Antibody substitutions against the small subunit of assimilatory nitrite reductase

The target, the small subunit of assimilatory nitrite reductase [NAD(P)H]: MAGWEAVCRVGEIPEGEGRTFRIRGLEVAVFNDGGRFSAILDRCPHAGGSLGSGWVEDGTAVCPLHYWRFRLDDGRCVAGGGGGVPGFDCEVRDGRVWLST

The starting antibody Fv: VH: QVQLQQSGPELVRPGVSVKISCKGSGHTSKVDLMHWVRQSHVKSLEWIGVINENTGAINYNQRFKGKATMTVDKSSSTAYLELARLTSEDSAIYYCSRFTIGRSKWSRYWGQGTTLTVSS VL: DIMLTQSPLSLPVSLGDQASISCRSSQGSGSGDADNNLEWYLQKPGQSPKLLIYKASKRRSGVPDRFSGSGSGTDFILKISRVEAEDLGVYYCFQIVGDNFTFGGGTKLEIK

The target site combines strands bearing Glu17 to Arg19, Trp55, Glu57, Tyr67 and Arg69, a helical turn at Gly52 and Ser53, and loops that include Pro64 to His66 and Val78 to Gly80. Antibody residues are marked VH or VL, unmarked residues belong to the target, and numbering is sequential along each chain. All structures and binding effects here are computed, so experiments might show something different.

Each variant is compared with the parent sequence, the best design so far. The first parent is the starting Fv, whose position on the target is uncertain.

For VH N59Y, in CDR-H2, predicted affinity is compromised. A small amide gives way to a large aromatic ring, but neither version docks reliably, so contacts cannot explain the decline. VH Asn59 stays.

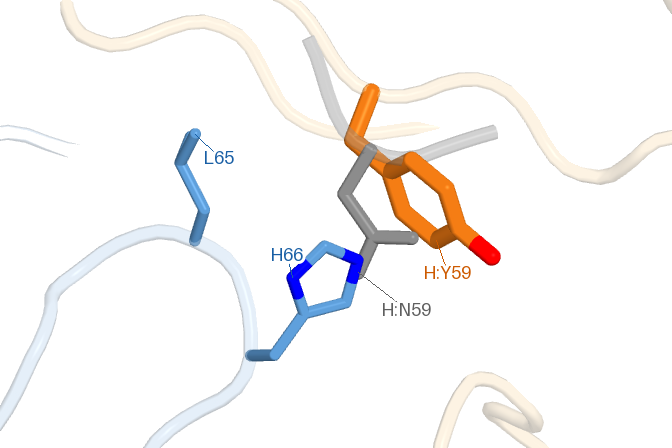
VH N59Y near target Leu65 and His66, with the old side chain gray, the new one orange and target residues blue. Throughout, dashed lines are the polar contacts of just the one model drawn; the description keeps to bonds found in a majority of the models.

With VH K30H, in CDR-H1, predicted binding goes up. The Fv now settles into a defined position, where VH His30 lies against Glu17, Arg19 and Ser53 and hydrogen-bonds to Arg19 and the backbone of Gly18 and Gly52. A compact ring that can both donate and accept hydrogen bonds probably suits this polar patch better than a flexible lysine. This variant becomes the parent sequence.

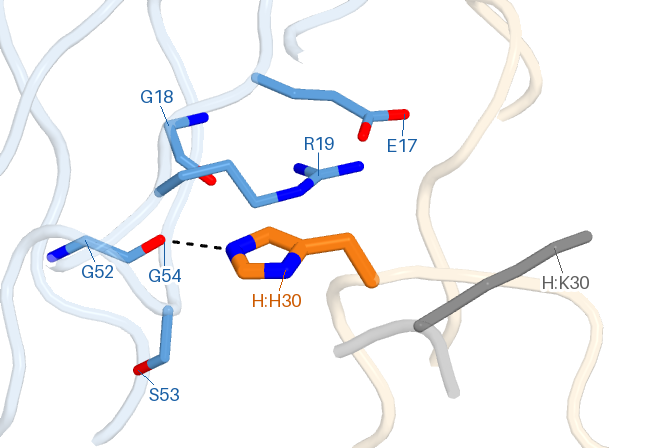
VH K30H with target Glu17 to Arg19 and Gly52 to Gly54.

In silico, the affinity of the VH F99P variant falls far below the parent's. VH Phe99, in CDR-H3, rests against Trp55, whereas with proline the complex no longer has a dependable arrangement. Proline removes the aromatic surface and constrains the backbone, and either could be responsible. The phenylalanine is retained.

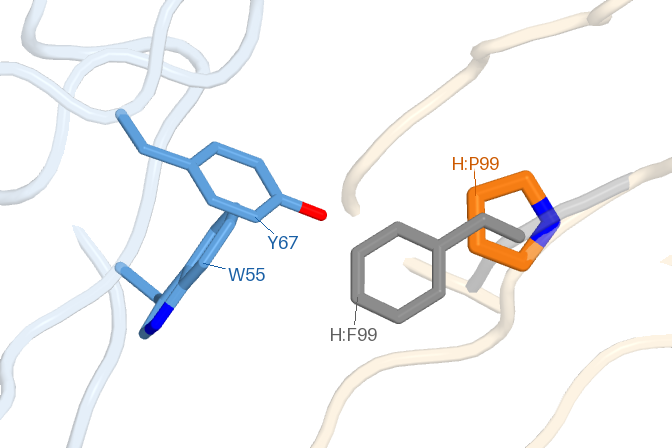
VH F99P laid onto the earlier design's pose, beside target Trp55 and Tyr67.

Modelled binding with VH V31A worsens. The CDR-H1 valine covers Gly54 and Trp55, while alanine meets Ser53 instead. New contacts of VH Val50 with Leu65 and VH Trp106 with Trp55 do not compensate. The branched side chain seems to provide useful nonpolar bulk, and it stays.

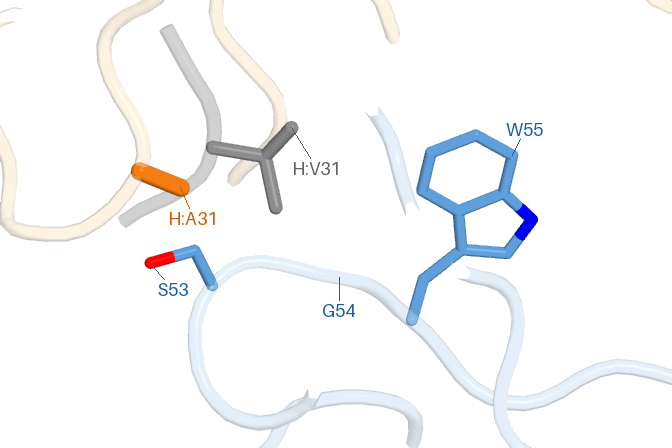
VH V31A with target Ser53, Gly54 and Trp55.

Carrying VL D35Y, the modelled complex appears more stable than the parent's. The CDR-L1 aspartate has no lasting contact with the target, but tyrosine reaches Asp58, Arg69 and Val78. Its broad ring can lie against both charged and nonpolar side chains, and it also removes a negative charge from the vicinity of Asp58. The substitution joins VH K30H in the parent sequence.

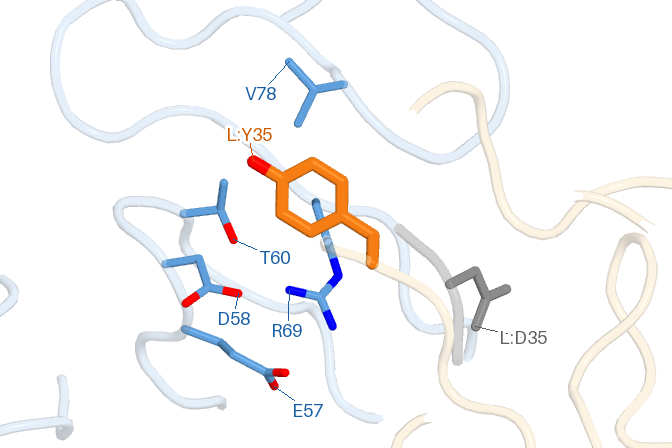
VL D35Y with target Glu57, Asp58, Thr60, Arg69 and Val78.

For VH W106R, predicted affinity is improved. In the parent, this CDR-H3 tryptophan does not engage the target consistently, while arginine forms a salt bridge with Glu57. The likely benefit is that a long, positive side chain pairs with an acid for which the indole offered little. This substitution is carried forward too.

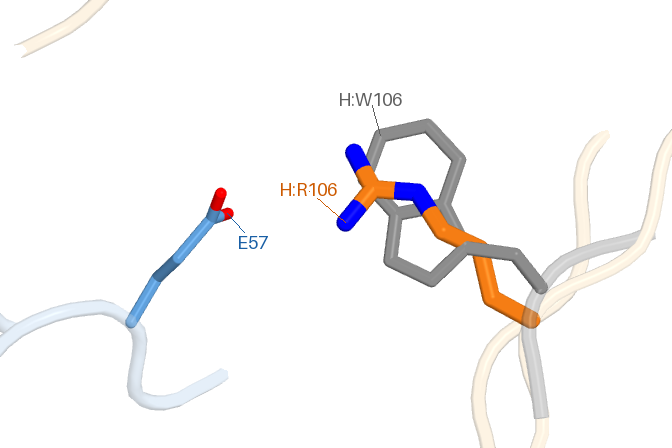
VH W106R with target Glu57.

With VH H30P, predicted binding goes down sharply. In the current parent, VH His30 leans on Glu17 and Ser53 and hydrogen-bonds to Arg19 and the backbone of Gly18, Gly52 and Gly54. Proline only rests against Arg19. VH Val31 also loses Trp55, and VH Ala57 loses Leu65. With no polar side chain or backbone NH, proline presumably cannot sustain the network, so histidine stays.

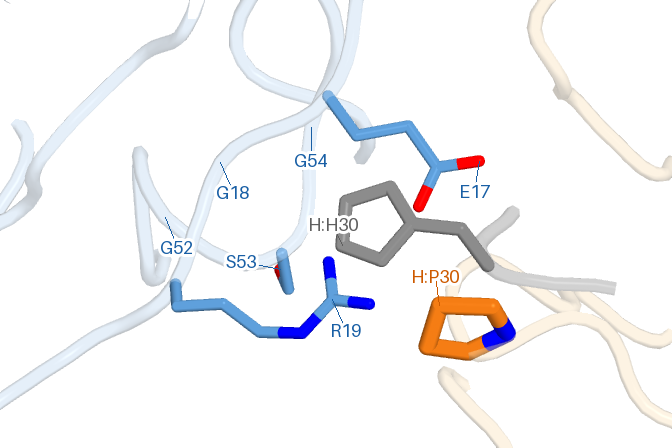
VH H30P with target Glu17 to Arg19 and Gly52 to Gly54.

The computed affinity of the VH H30Y variant declines relative to the parent. Tyrosine keeps the hydrogen bonds to the target backbone and lies against Glu17, Gly18 and Gly54. However, it gives up the Arg19 hydrogen bond and the Ser53 contact, and VH Val31 slips off Gly54. Its smaller penalty compared with proline suggests that the backbone bonds matter, while histidine's size and polarity complete the fit. The parent is unchanged.

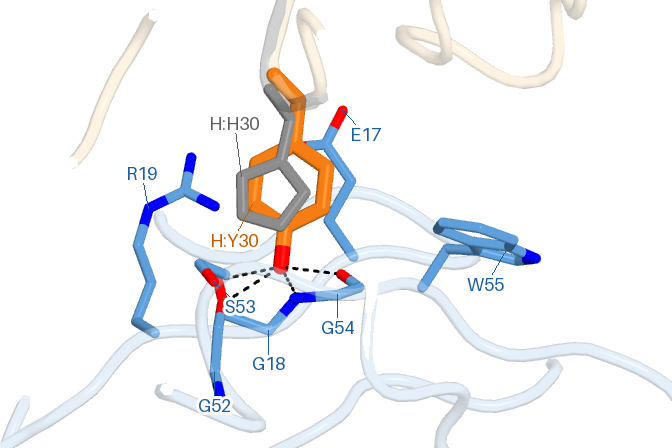
VH H30Y with target Glu17 to Arg19 and Gly52 to Trp55.

Predicted binding with VH I58T holds. Isoleucine and threonine alike only graze Leu65 from CDR-H2, so this side chain probably contributes little. Neighboring VH Ala57 loses its contact with Leu65 at no evident cost. Without a gain, the substitution is not adopted.

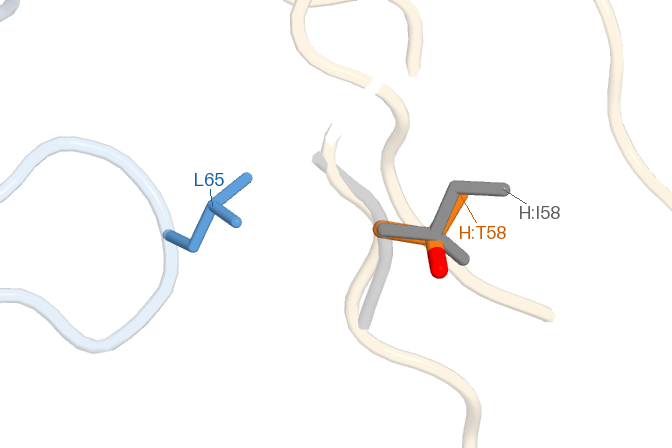
VH I58T with target Leu65.

Carrying VL N37D, the complex is predicted to be about as stable as the parent's. Both side chains sit against Tyr67 from CDR-L1. Aspartate adds a salt bridge with Arg69 but also brings its negative charge close to Glu57, and attraction and repulsion may cancel. A new charge has to be judged against all its neighbors. VL Asn37 remains.

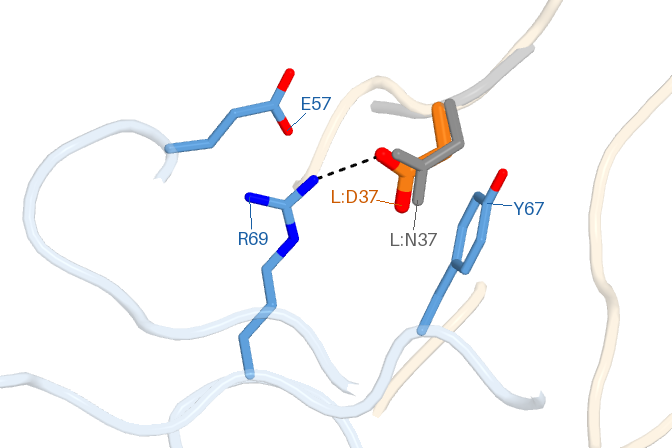
VL N37D with target Glu57, Tyr67 and Arg69.

For VL F101I, in CDR-L3, predicted affinity is severely compromised. Phenylalanine presses against Tyr67, whereas isoleucine finds no steady partner on the target. VL Asn37 also loses Tyr67, and VL Ile96 and VL Asp99 lose their packing with His66. Hydrophobicity alone seems insufficient, and the flat ring may help seat the surrounding residues. It is kept.

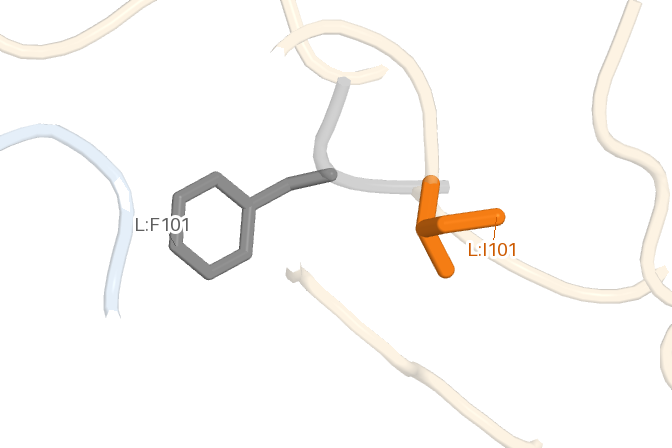
VL F101I, with the old binder laid onto the new pose and no target residue close enough to be drawn.

With VL F101Y, predicted binding goes down, though less steeply than with isoleucine. Tyrosine keeps the ring yet merely brushes Pro64, Leu65 and Tyr67, and a new contact between VH Val50 and Leu65 does not make up the difference. The added hydroxyl may keep the ring from settling against Tyr67. Phenylalanine again stays.

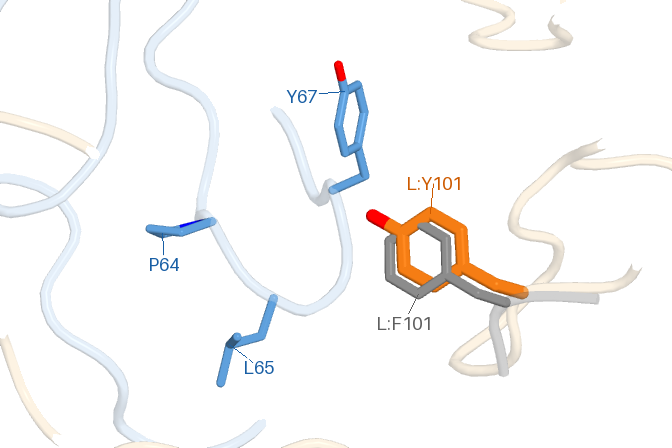
VL F101Y with target Pro64, Leu65 and Tyr67.

In silico, the VH F99W variant has much lower affinity than the parent. Tryptophan gives up phenylalanine's contact with Trp55 and only skims Tyr67. CDR-H1 contacts shift as well: VH His30 loses Glu17, Ser53 and its bond to Gly52 while coming to rest on Arg19, and VH Val31 picks up Ser53. Together with the proline result, this suggests a need for a ring of phenylalanine's size, which is retained.

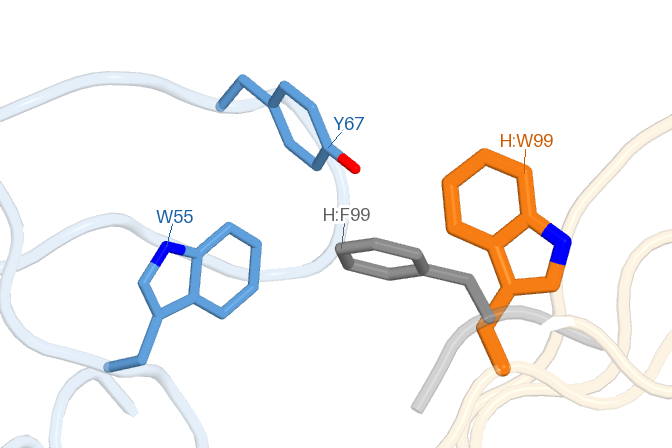
VH F99W with target Trp55 and Tyr67.

Modelled binding with VH A57I worsens greatly. Both alanine and isoleucine touch Leu65 from CDR-H2. The variant even adds a hydrogen bond from VH Asn52 to Ser53, along with packing of VH His30 on Arg19 and VL Asp99 on His46. These contacts do not explain the drop, although crowding by the larger side chain is possible. Alanine stays.

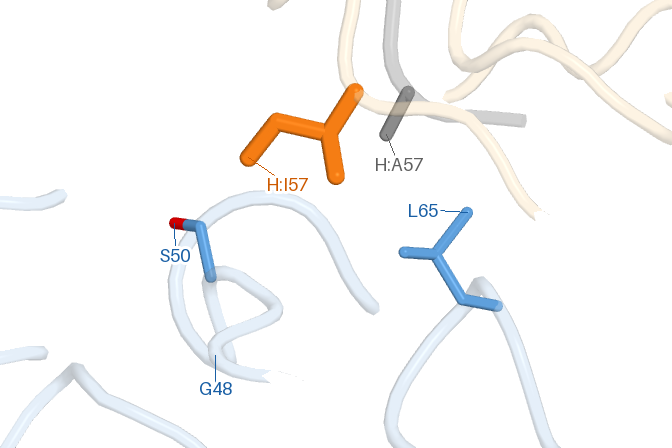
VH A57I with target Gly48, Ser50 and Leu65.

Carrying VH L33F, the modelled complex appears far less stable than the parent's. The CDR-H1 leucine meets Pro64, and phenylalanine extends to Ser53 and Leu65 as well. VH Arg106 gains contact with Trp55, VL Asp99 with His46 and VH His30 with Arg19. Yet VH His30 loses Ser53 and its bonds to the Gly52 and Gly54 backbone. The bulkier ring probably displaces this polar anchor, a cost that extra packing does not repay. Leucine is kept.

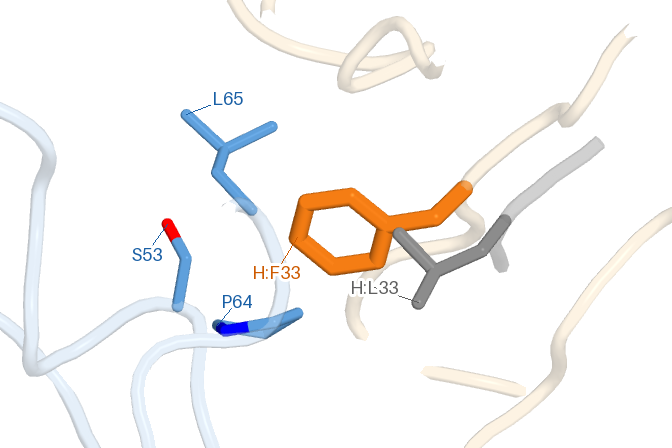
VH L33F with target Ser53, Pro64 and Leu65.

For VL G30S, predicted affinity is essentially unaltered. The CDR-L1 glycine makes only glancing contact with Val78, Ala79 and Gly80, and serine makes none that persists. This edge of the interface appears to matter little, and the substitution is not adopted.

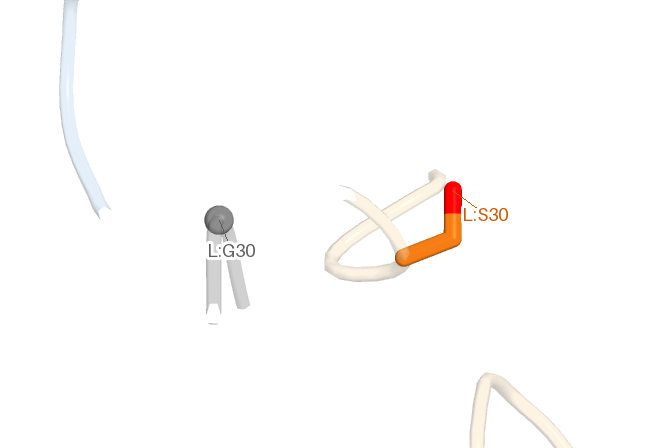
VL G30S, with the old binder laid onto the new pose and no target residue close enough to be drawn.

The best design overall combines VH K30H + VH W106R + VL D35Y. It is predicted to bind far better than the starting Fv, with a confidently modelled interface.

Its sequence: VH: QVQLQQSGPELVRPGVSVKISCKGSGHTSHVDLMHWVRQSHVKSLEWIGVINENTGAINYNQRFKGKATMTVDKSSSTAYLELARLTSEDSAIYYCSRFTIGRSKRSRYWGQGTTLTVSS VL: DIMLTQSPLSLPVSLGDQASISCRSSQGSGSGDAYNNLEWYLQKPGQSPKLLIYKASKRRSGVPDRFSGSGSGTDFILKISRVEAEDLGVYYCFQIVGDNFTFGGGTKLEIK

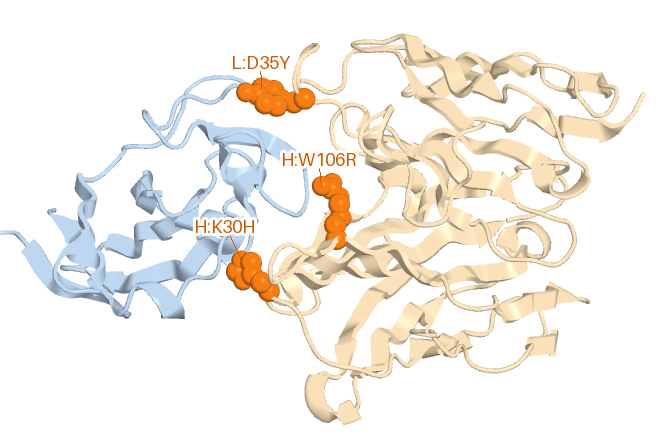
The whole final complex, with the target pale blue, the binder pale orange and side chains that differ from the start as orange spheres.

Against this target, the predictions favor a compact hydrogen-bonding ring, VH His30, between Glu17 to Arg19 and Gly52 to Gly54. They favor nonpolar cover for Trp55 from VH Val31 and VH Phe99, joined by VH Ile101, and a plain phenyl ring, VL Phe101, against Tyr67. Glu57 suits a positive partner, VH Arg106, alongside VL Lys55. The patch formed by Asp58, Thr60, Arg69 and Val78 suits the aromatic VL Tyr35.

Along Pro64 to His66, the predictions favor modest side chains: VH Leu33, VH Ala57 and VH Asn59, which in the final model hydrogen-bonds to His66 and the Leu65 backbone. They disfavor enlarging these residues, shrinking VH Val31, swapping either phenylalanine for the alternatives tried, or replacing VH His30 with proline or tyrosine. The changes at VH Ile58, VL Gly30 and VL Asn37 offer no predicted gain. Additional contacts are no guarantee of better predicted binding, especially when they disturb the hydrogen bonds around VH His30.